Biochemist: The target is bacterial aspartate 1-decarboxylase: MLRAFLRSKIHRATVTHVDVEYEGSLSLDEDLMTAAGLWPFERIDVWNVSNGERFSTYIIRGEKGSRQVGVYGAAGRKVKVGDIIIIAAYAYLEDDEVEFFTPKIVLMEEGNRIGRVK

The starting minibinder is: NELSPKQEAGFEAWYERLKDMVAGRREAKKRHGNGEITEEELEEIVERMSESMSREFEAIARQ

Predicted structure:
Amino acid sequence: MLRAFLRSKIHRATVTHVDVEYEGSLSLDEDLMTAAGLWPFERIDVWNVSNGERFSTYIIRGEKGSRQVGVYGAAGRKVKVGDIIIIAAYAYLEDDEVEFFTPKIVLMEEGNRIGRVK
Amino acid sequence: NELSPKQEAGFEAWYERLKDMVAGRREAKKRHGNGEITEEELEEIVERMSESMSREFEAIARQ
Repeated sequence: MLRAFLRSKIHRATVTHVDVEYEGSLSLDEDLMTAAGLWPFERIDVWNVSNGERFSTYIIRGEKGSRQVGVYGAAGRKVKVGDIIIIAAYAYLEDDEVEFFTPKIVLMEEGNRIGRVK
Repeated sequence: NELSPKQEAGFEAWYERLKDMVAGRREAKKRHGNGEITEEELEEIVERMSESMSREFEAIARQ
């Protein structure tokens, strides 16, 4: 039986831009994607710490070095620029995979700088 | 794929302005908590700040 486990989490990223007119997605700086082990079009869950909203979307690649976290489409109605969010991705694991599985967790710092990765 | 020097400078300036916007939002929330502005007025202030910052970010990214 497969069970869903946290695979990656970006903790307390700051939303940098919002456009409800675009097709729904979330853009991430390529450096942040690399640090979190996230891929384009990967499904993510998002929790908005600033207002309590939650939504799911998928990743698109953002400008490397911009430190961007952009929210597009209908999900943009659930965020404002400057909001603090948590981004999570999951993996499906068999019981014999769980013991050796370690999620990748990226702790963000001011200005969307990458802090500790554990 | 790499940022131009103009884009890099633009984003750095933008992140400095983000600090000011966040401080302004914090102040507006205090005014709401003190009863000086309504919840609707707070939402209008936050929305206006968000839209302005968002447009600036996108403009830098498109350079």

Structural biologist: All the structures and binding effects we discuss are computed predictions, not measurements.

Biochemist: What does Y15D+L18S do to the starting design?

Structural biologist: It is predicted to be strongly deleterious. Both sites are in the binder's first helix. Tyr15 packs against target Thr16, Arg67 and Gly111 and hydrogen-bonds to the backbone of Ser66 and Arg67. Aspartate exchanges all that for contact with target Glu110, a like charge. Ser18 loses leucine's faint contacts, and the binder shifts. Losing the ring probably matters, though neither substitution is isolated.

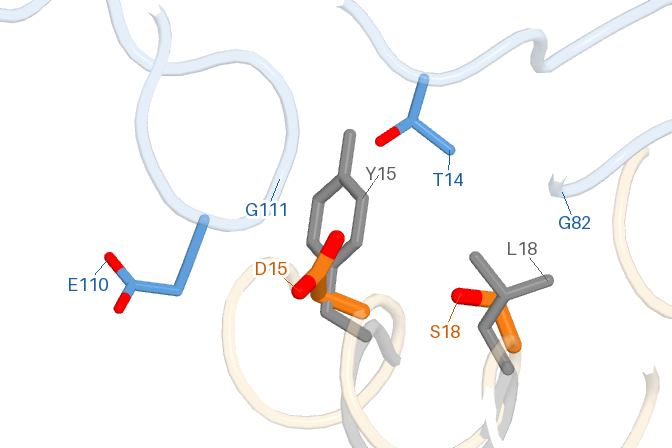
Y15D+L18S near target Thr14, Gly82, Glu110 and Gly111, with the old binder laid onto the new pose, old side chains gray, new ones orange and target residues blue. Each close-up shows one of several predicted models, with close polar atoms joined by dashes; the text follows the consensus of the predictions, so the two can differ.

Biochemist: And N1A+W14T+F57Y+A61Y?

Structural biologist: That scores far below the start, with no reliable placement on the target. Binder Asn1 and Ala61 only graze it, but Trp14 covers target Thr16 and Val81, and second-helix Phe57 lies against Thr16, His17 and Gln68. Threonine cannot replace tryptophan's broad surface, which is one plausible cause.

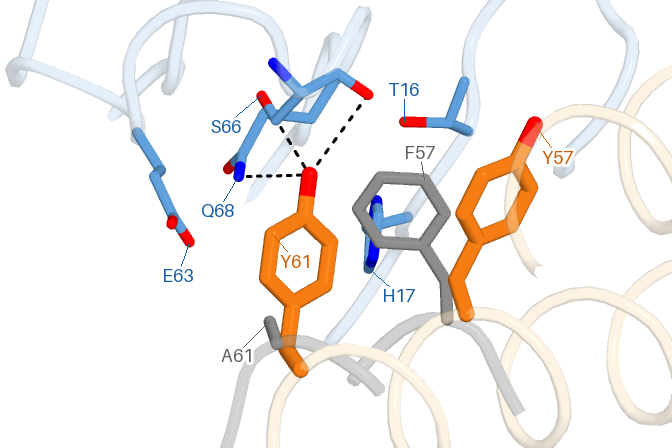
F57Y+A61Y with target Thr16, His17, Glu63, Ser66 and Gln68.

Biochemist: How does E47D+M53A fare?

Structural biologist: It is predicted to be beneficial and becomes the running best. In the second helix, Asp47 keeps glutamate's salt bridge to target Lys80, and Ala53 touches target Val81 as methionine does. Shorter side chains may have less flexibility to lose on binding, but the unchanged partners leave the gain unexplained.

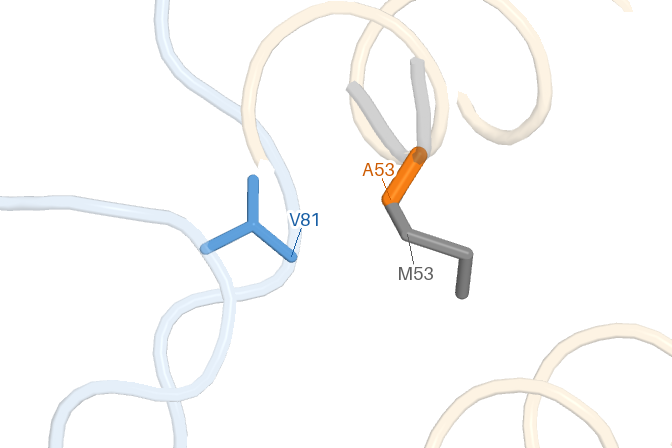
M53A beside target Val81.

Biochemist: Next is E58M+A61L.

Structural biologist: This scores above the running best and replaces it. Binder Glu58 rests on target His17, close to the negative Asp19. Methionine keeps the packing without the like charge. Near the end of that helix, Leu61 reaches target Gln68, whereas alanine only brushes Glu63. Either relieved repulsion or added packing could account for the gain.

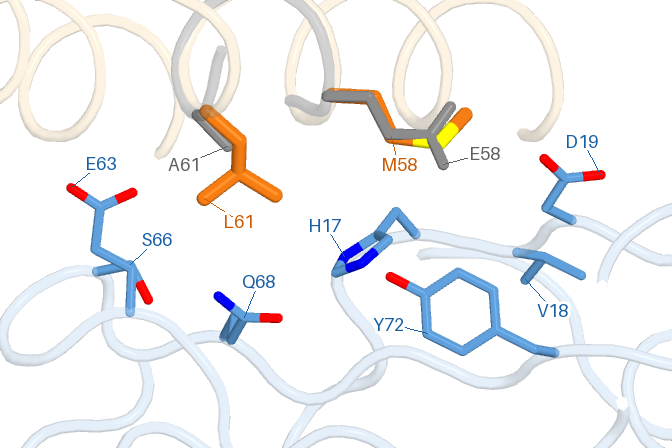
E58M+A61L with target His17, Asp19, Glu63 and Gln68.

Biochemist: What about Y15F+E16V?

Structural biologist: The pair is predicted to be neutral, so it is not kept. Binder Phe15 gives up tyrosine's backbone hydrogen bonds but retains its packing and adds target Asn112. Binder position 16 has no lasting contact either way. The ring appears to matter more than its hydroxyl.

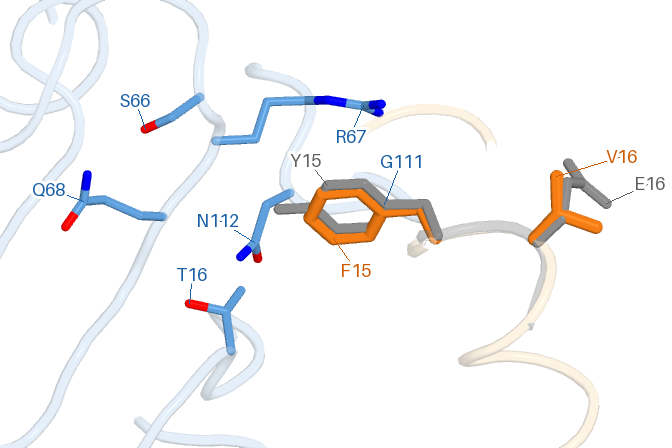
Y15F+E16V with target Thr16, Ser66, Arg67, Gly111 and Asn112.

Biochemist: Where does Q7K+F11L+Y15M+L61I land?

Structural biologist: About level with the running best, which stays. On the binder, Lys7 turns a glancing contact with target Glu63 into a salt bridge, Leu11 preserves phenylalanine's contact with Ser66, and Ile61 meets Ser66 instead of Gln68. Met15 holds target Arg67 and Gly111 but loses Thr16 and the hydrogen bonds. Gains and losses may cancel.

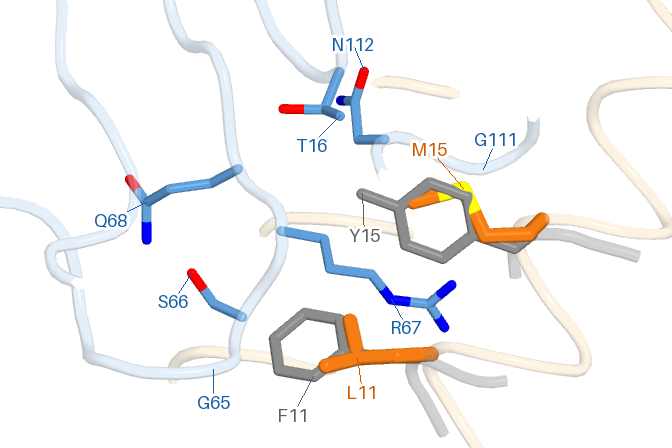
Y15M+F11L with target Thr16, Ser66, Arg67 and Gly111.

Biochemist: And Y15Q+S50E?

Structural biologist: Strongly deleterious in the prediction, with no trustworthy pose. Glutamine replaces the binder's ring with a flexible polar group. Binder Ser50 sits against target Lys80 and hydrogen-bonds to the Val81 backbone, where a longer, charged glutamate may fit poorly. Either could be responsible.

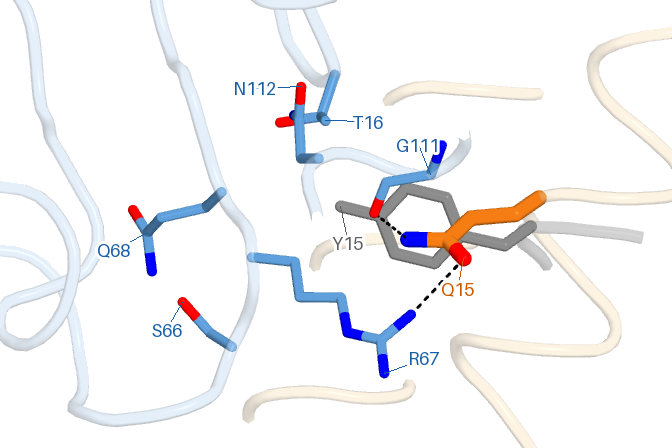
Y15Q with target Thr16, Ser66, Arg67 and Gly111.

Biochemist: What happens with Y15L+L61M?

Structural biologist: It scores below the running best. Of tyrosine's target partners, Leu15 keeps only Gly111, while binder Met61 trades target Gln68 for Ser66. Neighboring contacts rearrange too. Hydrophobicity alone seems insufficient at position 15, where the side chain may need to reach target Arg67.

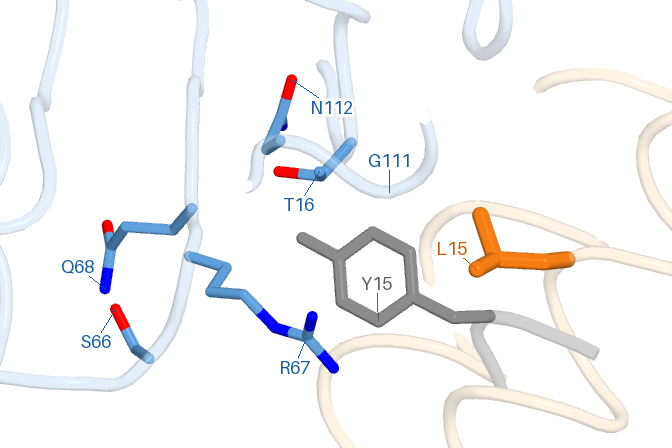
Y15L with target Thr16, Ser66, Arg67 and Gly111.

Biochemist: The next round is Y15F+M58K.

Structural biologist: It is predicted to be neutral and is not carried forward. Binder Phe15 packs as it did earlier. Lys58 keeps methionine's contact with target His17, adding a hydrogen bond to the Val18 backbone and a salt bridge to Asp19. The charges match, but binder Met21 and Val46 lose target Val81 and Lys80, perhaps offsetting that.

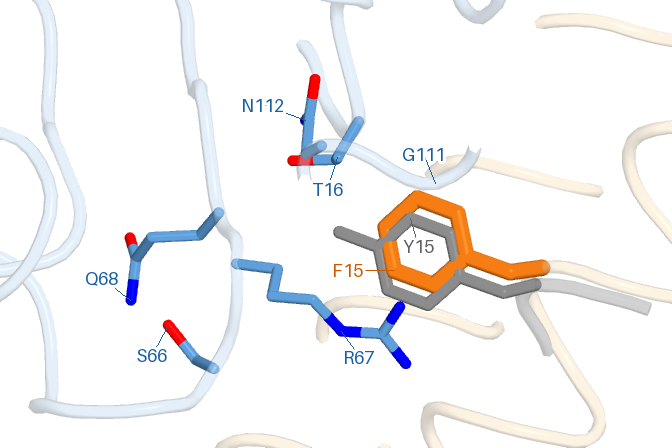
Y15F with target Thr16, Arg67, Gly111 and Asn112.

Biochemist: How about Y15Q+R25W+S50D+S54G?

Structural biologist: It scores far below the running best, and no convincing complex emerges. Besides the ring at 15, the binder loses Arg25, which pairs with target Asp83, and Ser50 and Ser54. The arginine and Ser50 hydrogen-bond to the target's Val81 backbone, and Ser54 to that of Val18. Glycine may also loosen the helix. The blame cannot be apportioned.

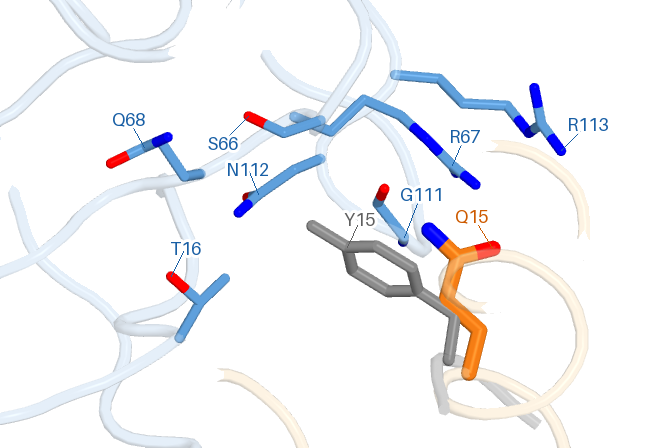
Y15Q, with the variant laid onto the earlier pose, near target Thr16, Ser66, Arg67 and Gly111.

Biochemist: And A53L+S54D?

Structural biologist: This is predicted to be strongly deleterious, again without a dependable pose. Binder Ser54 nestles against target His17 and bonds to the Val18 backbone. Aspartate cannot donate a hydrogen bond as serine does, and it brings negative charge toward Asp19. Leu53 might fit badly against target Val81, although methionine fits there, so size alone is an unlikely explanation.

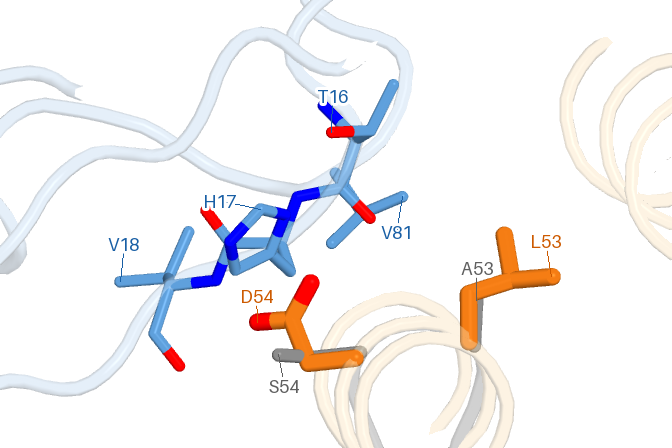
S54D+A53L, with the variant laid onto the earlier pose, near target Thr16, His17, Val18 and Val81.

Biochemist: What comes of A53V+M58N?

Structural biologist: It scores far below the running best. Binder Val53 still touches target Val81, but Asn58 hardly reaches His17, and binder Leu61 loses target Gln68. Glutamate, methionine and lysine all pack on that histidine, so asparagine may be too short. Valine is also a poorer helix former than alanine.

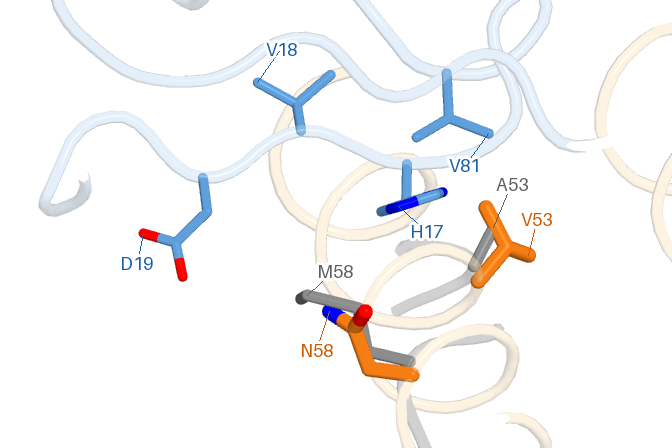
M58N+A53V with target His17, Val18, Asp19 and Val81.

Biochemist: Now L3A+E8R+Y15F+M58K.

Structural biologist: The combination is predicted to be beneficial and becomes the running best. In the binder's N-terminal loop, Ala3 keeps leucine's contacts with target Glu63 and Gly65 and adds a backbone-to-backbone hydrogen bond with Lys64. Binder Asn1 and Glu2 also engage that lysine, and Gln7 bonds to target Glu63. Arg8 only skims the target, where glutamate has no steady contact. Phe15 and Lys58 repeat their earlier interactions.

Since Y15F+M58K alone is neutral, the gain appears to depend on adding L3A+E8R. Perhaps the smaller alanine lets the two loops lie closer.

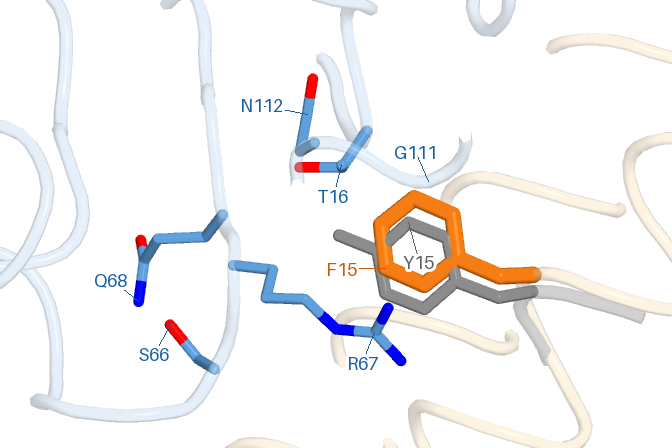
Y15F with target Thr16, Arg67, Gly111 and Asn112.

Biochemist: What does F15Y+M49Q do?

Structural biologist: It is predicted to be neutral, so the running best stands. Binder Tyr15 hydrogen-bonds to target Asn112 and the Arg67 backbone but loses phenylalanine's packing on Thr16, apparently an even trade. Neither methionine nor glutamine at binder position 49 steadily touches the target.

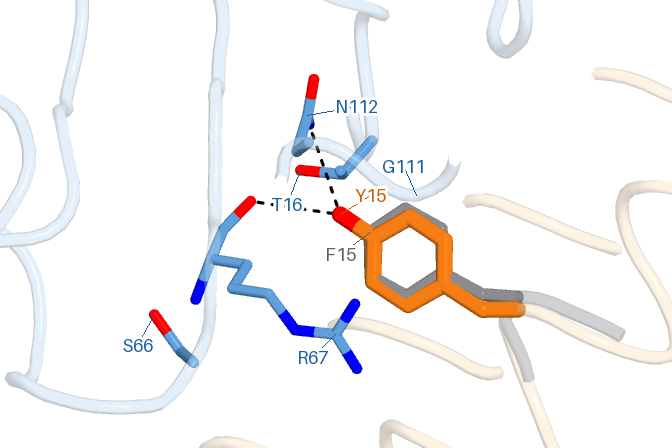
F15Y with target Thr16, Arg67, Gly111 and Asn112.

Biochemist: And E12D+F57Y?

Structural biologist: That scores about the same and is not kept. Binder Asp12, though shorter, maintains the salt bridges to target Arg67 and Arg113. Tyr57 retains phenylalanine's packing and adds a hydrogen bond to the target's Ser66 backbone, without evident benefit. Its tolerance here suggests that F57Y is not the main problem in the second round.

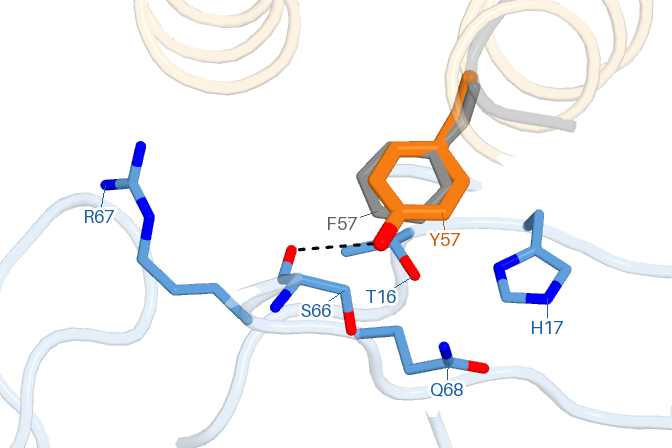
F57Y with target Thr16, His17, Ser66 and Gln68.

Biochemist: How does F15V+L61M turn out?

Structural biologist: The predicted effect is strongly deleterious. Binder Val15 touches only target Gly111, giving up Thr16, Arg67 and Asn112, and binder Ala3 and Glu12 lose contacts too. Met61 rests on target His17, as Leu61 does by this stage. That points toward the short valine, though the substitutions are not separated.

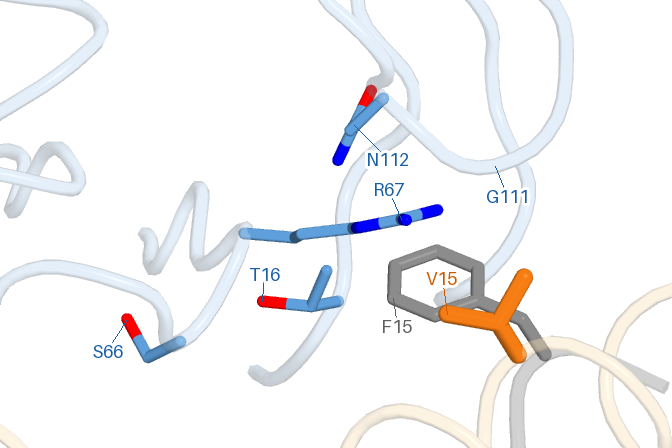
F15V with target Thr16, Arg67, Gly111 and Asn112.

Biochemist: What about F15Y+K30R?

Structural biologist: Neutral in the prediction, leaving the running best in place. Binder Tyr15 again exchanges packing on target Thr16 for hydrogen bonds, and position 30 stays clear of the target with either basic residue. The two rings look interchangeable.

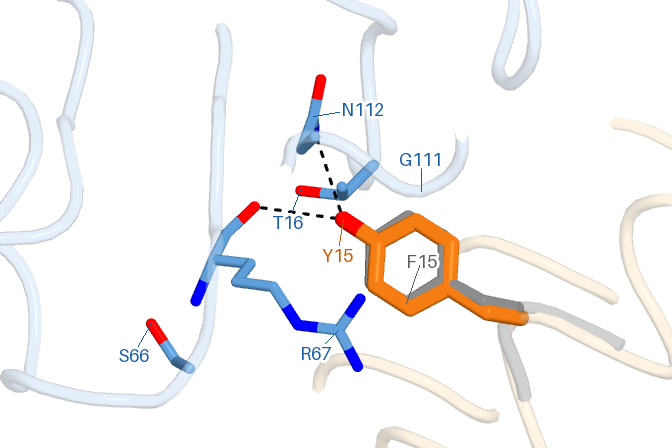
F15Y with target Thr16, Arg67, Gly111 and Asn112.

Biochemist: And L18H+S50A?

Structural biologist: It scores below the running best. Binder His18, like leucine, makes only marginal contact. Ala50 touches target Val81 but loses serine's hydrogen bond to that backbone and its packing on Lys80. Binder Arg25 also loses its bond to the target's Gly82 backbone. The missing hydroxyl is a plausible cause, though histidine may contribute.

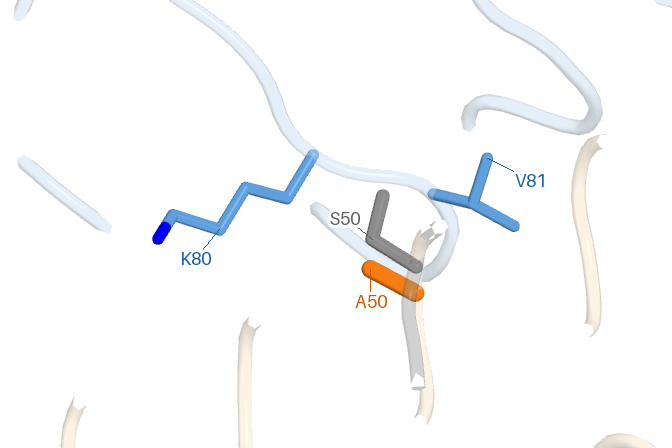
S50A with target Lys80 and Val81.

Biochemist: Which design comes out best overall?

Structural biologist: The one from the thirteenth round, which scores far above the start and has a confidently predicted interface. It carries L3A+E8R+Y15F+E47D+M53A+E58K+A61L: NEASPKQRAGFEAWFERLKDMVAGRREAKKRHGNGEITEEELEEIVDRMSESASREFKAILRQ

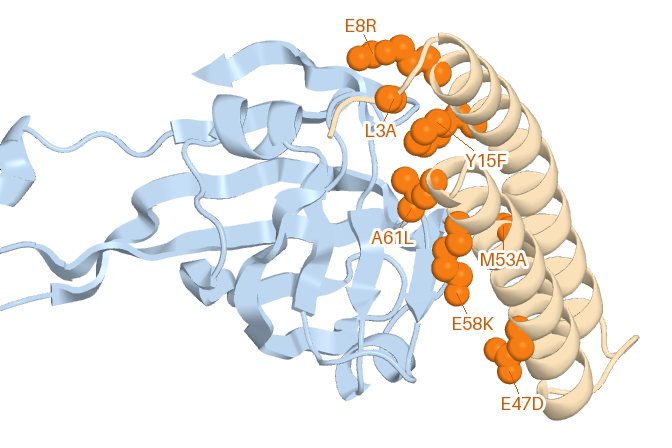
The final complex, with the target pale blue, the binder pale orange and side chains that differ from the start as orange spheres.

Biochemist: So what does this target want from a binder?

Structural biologist: The predictions favor a core of aromatic side chains around target Thr16: tryptophan at binder position 14, and phenylalanine or tyrosine at 15 and 57. They favor serines at 50 and 54, bonding to the target's Val81 and Val18 backbone, with alanine at 53. Position 58 suits a long methionine or lysine against target His17, with leucine nearby at 61.

Around that core, the favored design matches charges: binder Glu12 with target Arg67 and Arg113, Lys19 with Glu110, Arg25 with Asp83, Asp47 with Lys80, and Lys58 with Asp19. Alanine at binder position 3, introduced with Arg8, accompanies backbone pairing with target Lys64.

The predictions disfavor designs with short or polar replacements for the ring at 15, threonine at 14, acids at 50 or 54, branched residues at 53, or asparagine at 58. Those substitutions all come in combinations, so each warning is an inference. An extra hydrogen bond or salt bridge does not always improve predicted binding, so preserve the packing and backbone contacts first.